Biochemist: Which surface of the target, a VOC domain-containing protein from Rhodobacterales, does this 69-residue minibinder cover?

The target sequence is: MSSVFGDIRQIAYVSADLDRALGFLSRSHGIGPWFVTRGYSVPNSRINGTEQEVIVDAALAYGSGMQFEVIYQRSTAPTLYSEFLARFGDTLVPHSVSSWVTDFDAVIHRALGRGFRQVFDAHTGLGKIAYFEHPDRPHFAYEVTEYTPARQSIFRKIREAAADWNGAAPIREDWPKPQI

The starting binder is: SREERLEKLKKRIEALESKVSSEEGVLELQFIKVLFENLQANPDMSPERFLDYVELIITLADFLEEMIQ

Computed backbone of the complex, before any changes:
């Protein structure tokens, strides 16, 4: 798996109750502070290759040298996120892992050549993303994230907030802006 | 040592695998295994990142053990 996607940099969860998920992860994994964006309409989204509106709340934090993400889906059409919750409930088991890459198209082609199915992709202002599932591991998703300078800048700010964090203001709504 | 920590994780994963029966537990175990494979596949990671990664896997394994009991 690492030979297809590379090193894992993020673990992601899906939840129907964002605040509860953040509270659990903060207590059980020592993760924070969380930076939250709400009602984000993911640009150029396709689910199983079909254009579809995907609107989420997303929260990012660092703990134990790893980035953590929680996704709450606001939009109602089925996605990999809503299908996961339908299957497992809001039990706070992990949904996906993410590798951050600079050779995005090459990784996509390699994943497809290894029998992975592309179940979600988008072209955002921060770069491309794609989610993959393999028939041998159903319900387990691998995300490939294009590691652009803008995304690097945002992720660095979130990581730095965690390094000096004393537990205060565990949820922050002031999403970091890329360094110009 | 790094090798000693990896062997302990492997034995713990094997023990959990023998106990897990729920669908949620199987998925959690799959995540633990994927993370362990990633740890083994990246032998050049810094000692600090290695230990943080090991602690993450232990935390997920502790959660899975609680789900079983």
């Amino acid at each position: 798996m690492s030979s297809v996607f590379g090193d894992i940099r993020q673990i992601a969860y899906v939840s129907a109750d964002l605040d509860r998920a953040l509270g659990f992860l903060s207590r059980s994994h020592g993760i924070g502070p969380w930076f939250v964006t709400r009602g984000y309409s993911v640009p150029n989204s396709r689910i199983n290759g079909t254009e579809q509106e995907v609107i989420v709340d997303a929260a990012l934090a660092y703990g134990s040298g790893m980035q953590f993400e929680v996704i709450y889906q606001r939009s109602t059409a089925p996605t990999l996120y809503s299908e996961f919750l339908a299957r497992f409930g809001d039990t706070l088991v992990p949904h996906s892992v993410s590798s951050w890459v600079t050779d995005f198209d090459a990784v996509i082609h390699r994943a497809l050549g290894r029998g992975f199915r592309q179940v979600f992709d988008a072209h955002t202002g921060l770069g491309k993303i794609a989610y993959f599932e393999h028939p041998d591991r159903p319900h387990f998703a691998y995300e490939v994230t294009e590691y652009t300078p803008a995304r690097q800048s945002i992720f660095r700010k979130i990581r730095e907030a965690a390094a000096d964090w004393n537990g205060a203001a565990p949820i922050r709504e002031d999403w970091p802006k890329p360094q110009i | 040592s790094r090798e000693e920590r990896l062997e302990k994780l492997k034995k713990r994963i094997e023990a959990l695998e023998s106990k897990v029966s729920s669908e949620e537990g199987v998925l959690e175990l799959q995540f633990i295994k994927v993370l362990f494979e990633n740890l083994q596949a990246n032998p050049d990671m810094s000692p600090e990142r290695f230990l943080d990664y090991v602690e993450l896997i232990i935390t997920l394994a502790d959660f899975l053990e609680e789900m079983i009991q």

Structural biologist: Its second and third helices lie across a patch of strands, loops and helices, with hydrophobic side chains in the middle and charged ones around the rim. Every structure and outcome here is a computer prediction, with no binding measurements behind it.

Biochemist: Does L35Y/A41L make the binder bind the target better?

Structural biologist: No, it is predicted to bind far worse. In the binder's second helix, Leu35 rests against target Ile8, and Ala41 grazes target Ser2. Both replacements add bulk and may crowd the interface, but the variant has no reliable pose to confirm that.

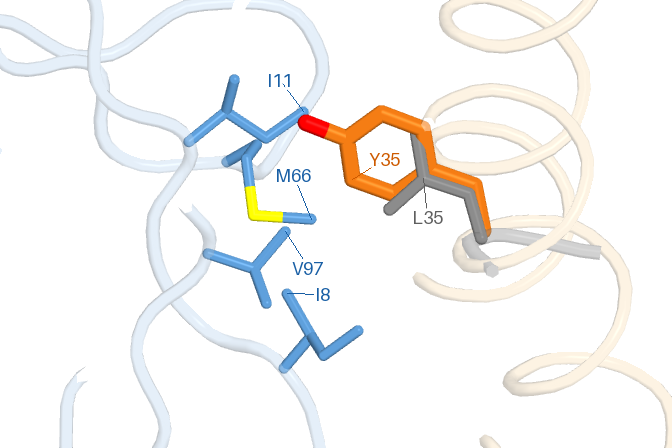
L35Y overlaid on the earlier pose near target Ile8, Ile11, Met66 and Val97, with the old side chain gray, the new one orange and target residues blue. Each close-up shows one of several predicted models, with close polar atoms joined by dashes; the text follows the consensus of the predictions, so the two can differ.

Biochemist: Does E23D/R49K/T59D reduce affinity?

Structural biologist: Yes, predicted affinity falls. Binder Asp23 keeps the salt bridge to target Arg87 but, being shorter, leaves Phe88. In the third helix, Lys49 gives up arginine's salt bridge to target Asp7 and hydrogen bond to the Ile8 backbone, while Asp59 loses threonine's contact with target His29. Any of these losses could contribute.

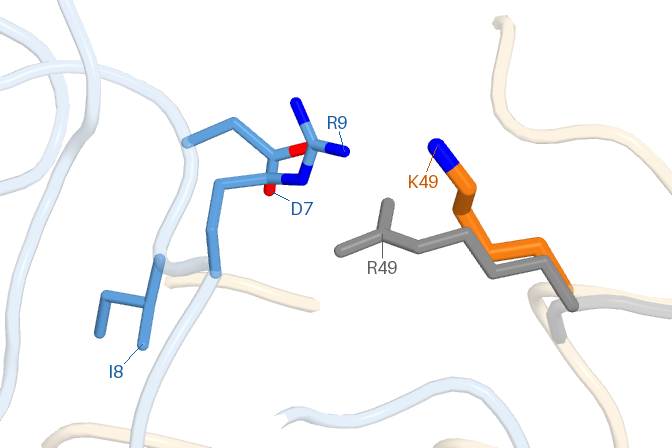
R49K beside target Asp7, Ile8 and Arg9.

Biochemist: Does R49M/L56K make this a better binder?

Structural biologist: No, a much worse one in the prediction, with no dependable pose. Methionine cannot form binder Arg49's salt bridge, and lysine puts a charge where Leu56 nestles against target Ile11, Met66 and Phe68. Burying that charge is probably costly.

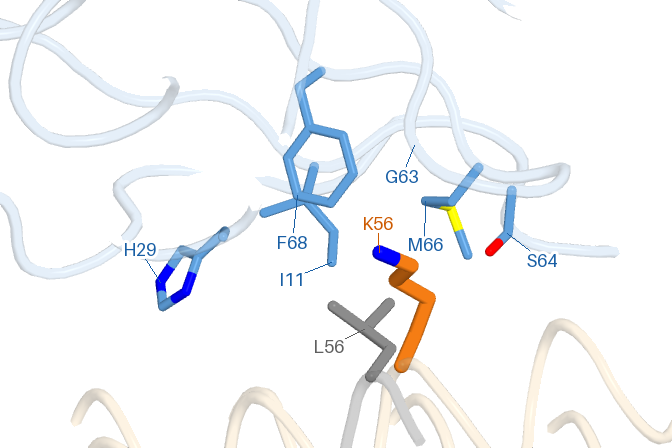
L56K near target Ile11, Met66 and Phe68.

Biochemist: How would E24R/L35E/N38H change engagement with the target?

Structural biologist: It sharply weakens predicted engagement, leaving the pose uncertain. The replacements reverse binder Glu24's charge beside target Thr91, put an acid against hydrophobic target Ile8, and remove Asn38's hydrogen bonds to target Asp7 and the Ile8 backbone. Their effects cannot be separated.

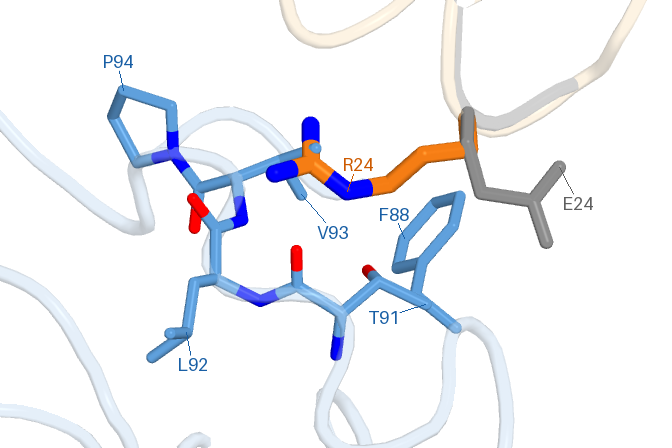
E24R overlaid on the earlier pose near target Phe88, Thr91 and Val93.

Biochemist: Is F50Y/L60H/Q69E an improvement or a regression?

Structural biologist: A predicted improvement, so it becomes the current lead. Binder Leu60 only brushes target Tyr13 and His29, whereas His60 hydrogen-bonds to His29 and packs against Pro94. Binder Gln30 also gains a hydrogen bond to the target Pro138 backbone, and Phe31 trades target His95 and Ser96 for Ile11. Binder positions 50 and 69 make no lasting target contact before or after, so a polar ring finding a polar partner at 60 is the likeliest explanation, though it is not isolated.

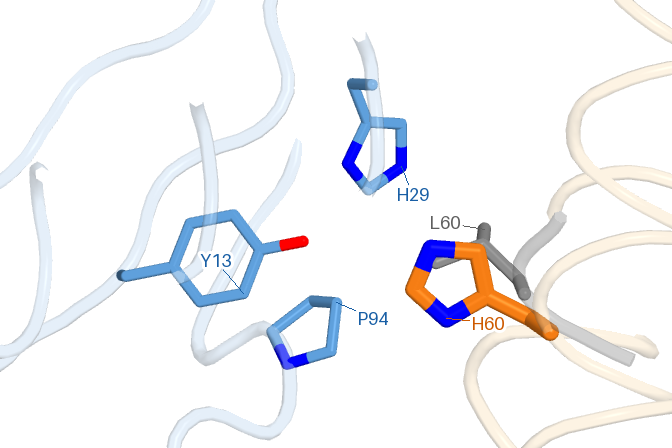
L60H with target Tyr13, His29 and Pro94.

Biochemist: Does V34E/L56Q/M67K compromise binding relative to that lead?

Structural biologist: Yes, severely, by the prediction, and no trustworthy pose emerges. Binder Val34 sits against target Val97, Arg137, Phe140 and Tyr142, and Leu56 fills its own hydrophobic patch. Polar side chains would shed water there for little return. Binder Met67 hardly reaches target Val93, so it has less to lose.

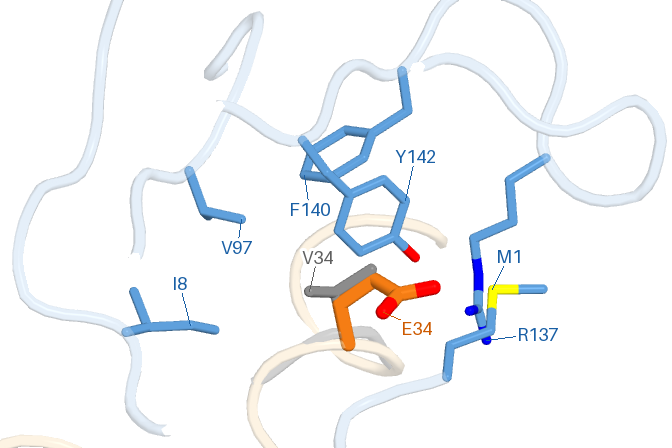
V34E overlaid on the earlier pose near target Val97, Arg137, Phe140 and Tyr142.

Biochemist: Does E28L/R49W improve binding?

Structural biologist: No, predicted binding is far poorer, with no convincing placement. Leucine might seem to suit binder Glu28's neighbor, target Val93. Tryptophan at 49, however, is bulky and cannot pair its charge with target Asp7 as arginine does, making it a plausible suspect.

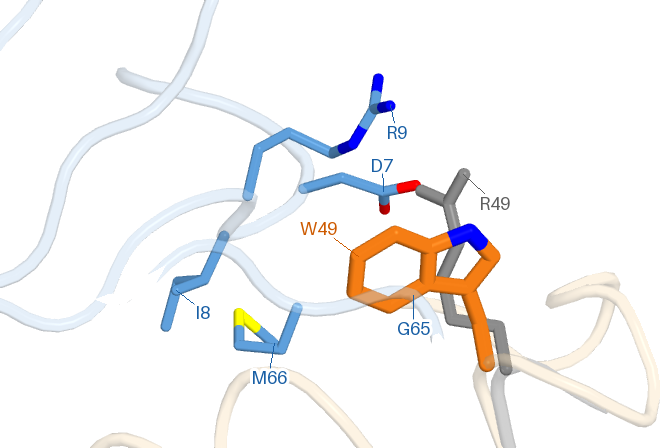
R49W overlaid on the earlier pose near target Asp7, Ile8 and Arg9.

Biochemist: Does L27F/T59I/M67F lower affinity?

Structural biologist: Yes, expected affinity drops steeply, and the pose is unresolved. Binder Leu27 fits against target Phe84, Phe88 and Val93, where a rigid ring may be awkward. Binder Thr59 and Met67 make only glancing contacts, so the cause remains unclear.

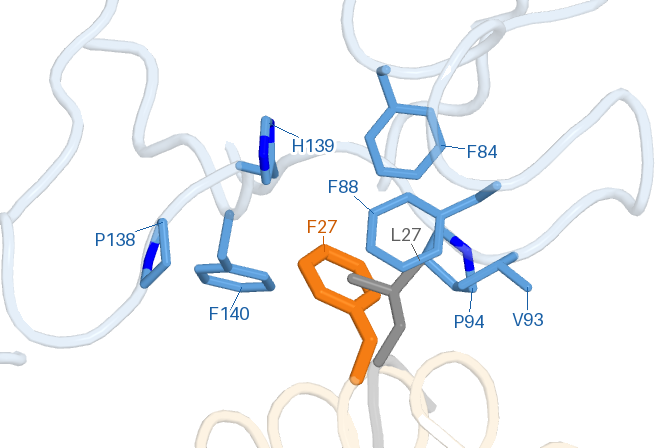
L27F near target Phe84, Phe88, Val93 and Phe140.

Biochemist: Does K33Y/E37Y/H60V make a better binder?

Structural biologist: No, a far worse one as modelled, without a credible pose. Binder Lys33 merely skims target Arg137, but Glu37 forms a salt bridge with it that tyrosine cannot. Valine likewise cannot supply His60's hydrogen bond to target His29. Losing both polar links may explain the result.

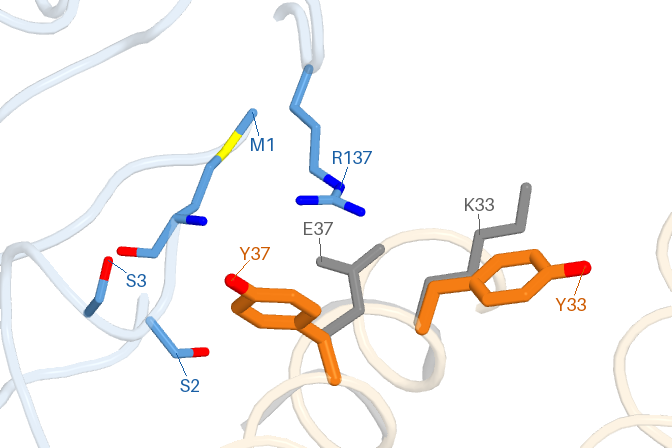
E37Y and K33Y overlaid on the earlier pose near target Met1, Ser2 and Arg137.

Biochemist: How would K33E/R49K/D52N change engagement?

Structural biologist: It weakens predicted engagement. Binder Glu33 still only skims target Arg137. Lys49 keeps the salt bridge to target Asp7 this time but loses arginine's packing on Arg9, and Asn52 hydrogen-bonds to the backbone of target Ser64 instead of its side chain. Binder Gln30's hydrogen bond and Val34's contact with target Val97 also go, so small losses may be adding up.

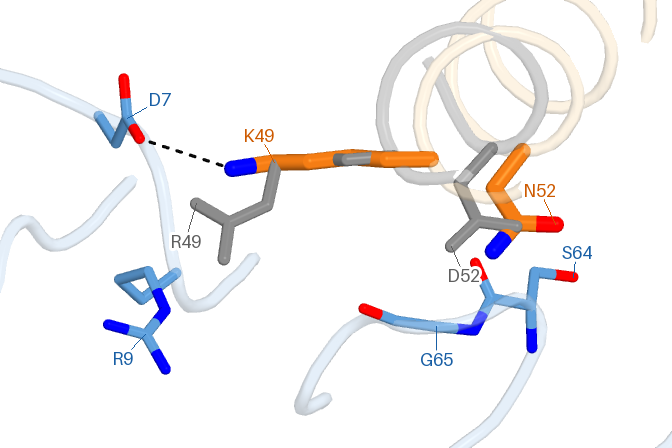
R49K and D52N with target Asp7, Arg9, Ser64 and Gly65.

Biochemist: Is L35V/E37T an improvement or a regression?

Structural biologist: A large predicted regression. Binder position 35 is in slight contact with target Ile8 either way. Thr37, short and neutral, loses the salt bridge to target Arg137, which looks like the main cost. Binder Glu24, Glu28 and Gln30 lose contacts too.

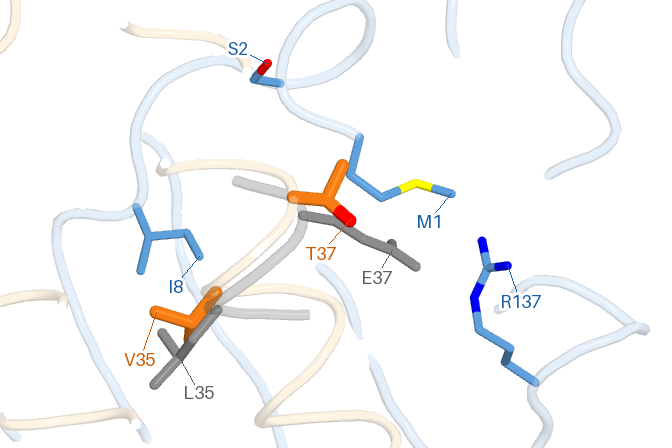
E37T and L35V near target Met1, Ile8 and Arg137.

Biochemist: Does L27Y/E37R/Y53F compromise binding?

Structural biologist: Yes, heavily, in the prediction. Binder Tyr27 actually adds packing on target His139 and Phe140 and hydrogen bonds to the Pro94 and His95 backbone. But Arg37 faces target Arg137 with a like charge, and Phe53 lacks the hydroxyl that bonds to the target Ile8 backbone. Those changes may outweigh the new contacts.

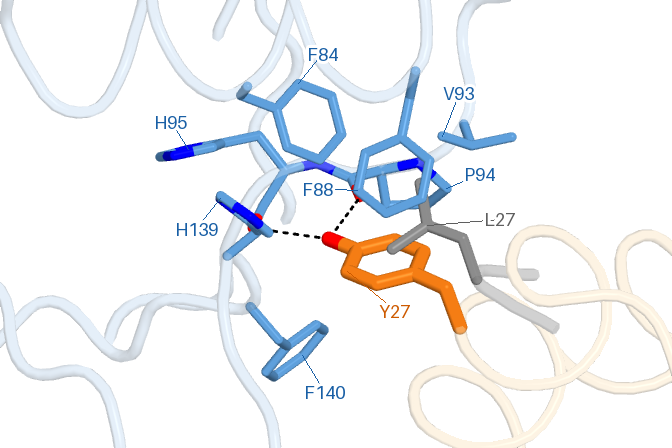
L27Y among target Phe84, Phe88, Pro94, His95 and Phe140.

Biochemist: Does E23N/E24A help it bind?

Structural biologist: No, predicted binding is much worse, with no settled pose. Neutral asparagine cannot keep binder Glu23's salt bridge to target Arg87, and alanine trims the side chain lying against target Thr91 and Val93. The missing salt bridge is a reasonable suspect.

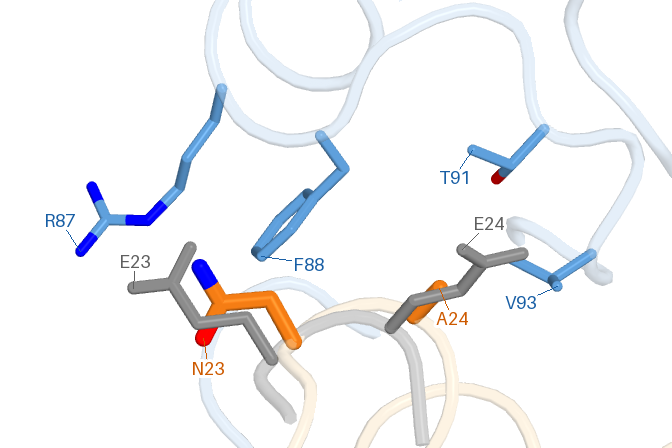
E24A and E23N near target Arg87, Phe88, Thr91 and Val93.

Biochemist: Does E23D/E24Y/N38L reduce affinity?

Structural biologist: Yes, computed affinity falls greatly. Binder Asp23 and Tyr24 keep their predecessors' contacts. Leu38 still packs on target Ser2 and Ile8 but cannot make asparagine's hydrogen bond to the Gly6 backbone. Binder Arg49's salt bridge and Gln30's hydrogen bond also vanish, suggesting a wider disturbance.

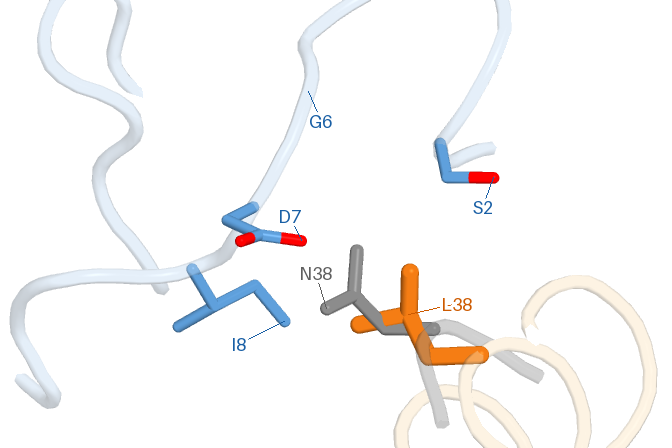
N38L beside target Ser2, Gly6, Asp7 and Ile8.

Biochemist: Does E24G/L27M make this a better binder?

Structural biologist: Yes, the prediction says it does, and it becomes the current lead. Binder Met27 keeps leucine's contacts with target Phe84, Phe88 and Val93 and extends to His139 and Phe140. Its flexible chain probably fits well among those rings. Binder Leu35 also settles back onto target Ile8. Gly24 gives up most of glutamate's packing, which therefore seems dispensable here, though neither replacement is tested alone.

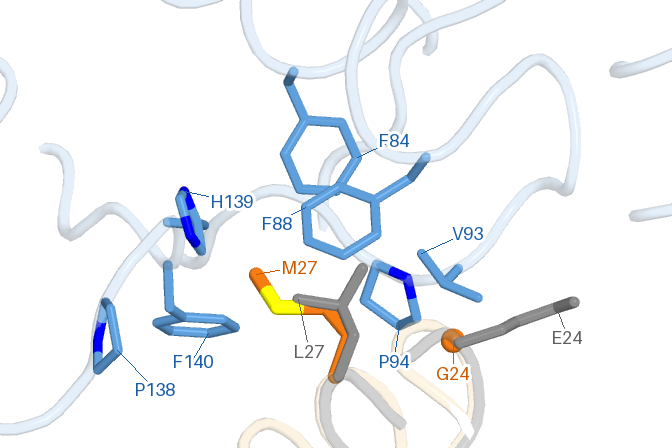
L27M and E24G with target Phe84, Phe88, Val93, His139 and Phe140.

Biochemist: How would F31H/R49K change engagement?

Structural biologist: It greatly weakens predicted engagement, and the binder cannot be placed reliably. Binder Phe31 sits among target Ile11, Pro94, Val97 and Phe140, a poor setting for polar histidine. Lys49 appears in two earlier variants with milder losses, which points to His31 without proving it.

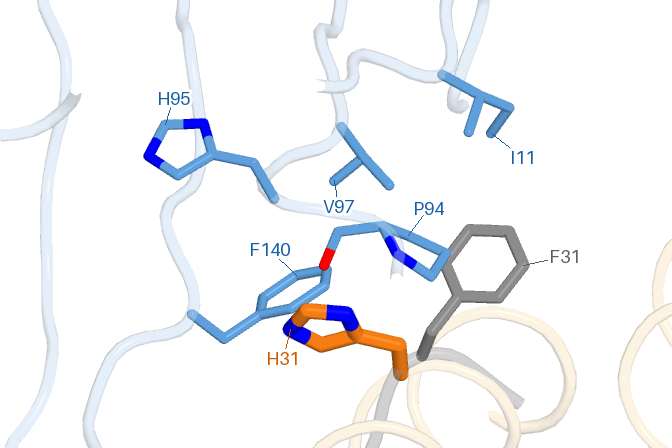
F31H overlaid on the earlier pose near target Ile11, Pro94, Val97 and Phe140.

Biochemist: Is K33Q/Y53I an improvement or a regression?

Structural biologist: A predicted regression. Binder position 33 stays marginal beside target Arg137. Ile53 loses tyrosine's hydrogen bond to the target Ile8 backbone and most of its packing on Met66, the likelier cause.

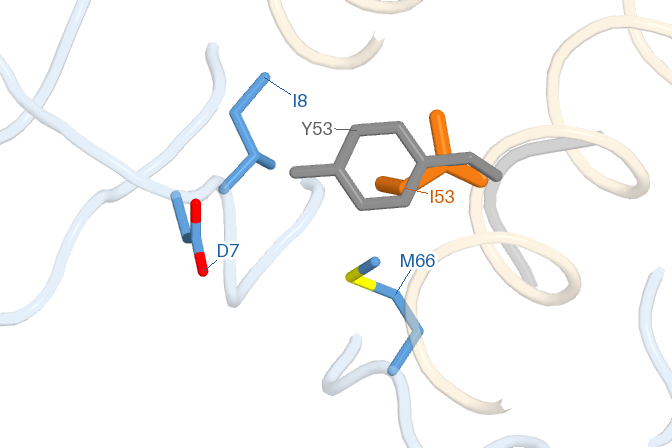
Y53I near target Asp7, Ile8 and Met66.

Biochemist: Which design comes out best overall?

Structural biologist: The one carrying F50Y/L60H/Q69E and E24G/L27M. It is predicted to bind far better than the start, with a confidently modelled interface.

Its sequence is: SREERLEKLKKRIEALESKVSSEGGVMELQFIKVLFENLQANPDMSPERYLDYVELIITHADFLEEMIE

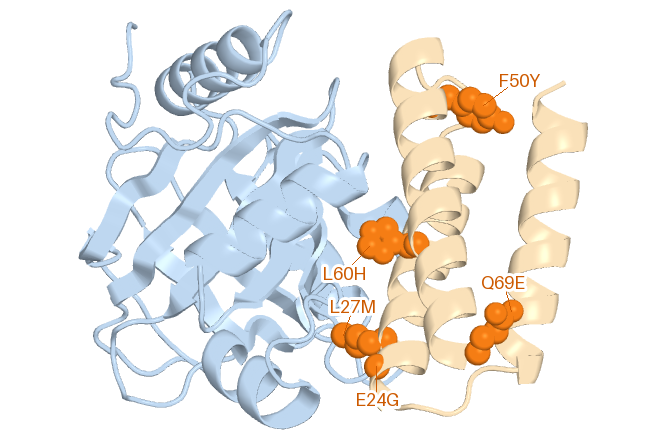
The final complex, with the target pale blue, the binder pale orange and side chains that differ from the start as orange spheres.

Biochemist: So what does this target want from a binder?

Structural biologist: The predictions favor a hydrophobic center: binder Phe31 and Val34 against target Val97 and Phe140, Leu56 against target Met66 and Phe68, and flexible Met27 between target Phe84, Phe88 and Phe140.

Around it they favor matched charges, with binder Glu23 and Glu37 facing target Arg87 and Arg137, and binder Arg49 facing target Asp7. They also favor hydrogen bonds from binder Asn38 and Tyr53 to the target backbone around Gly6 and Ile8, and from binder His60 to target Tyr13 and His29.

They disfavor polar side chains in the center, removing or reversing those rim charges, and swapping the hydrogen-bonding residues for purely hydrophobic ones. Since every variant combines replacements, each preference is an inference.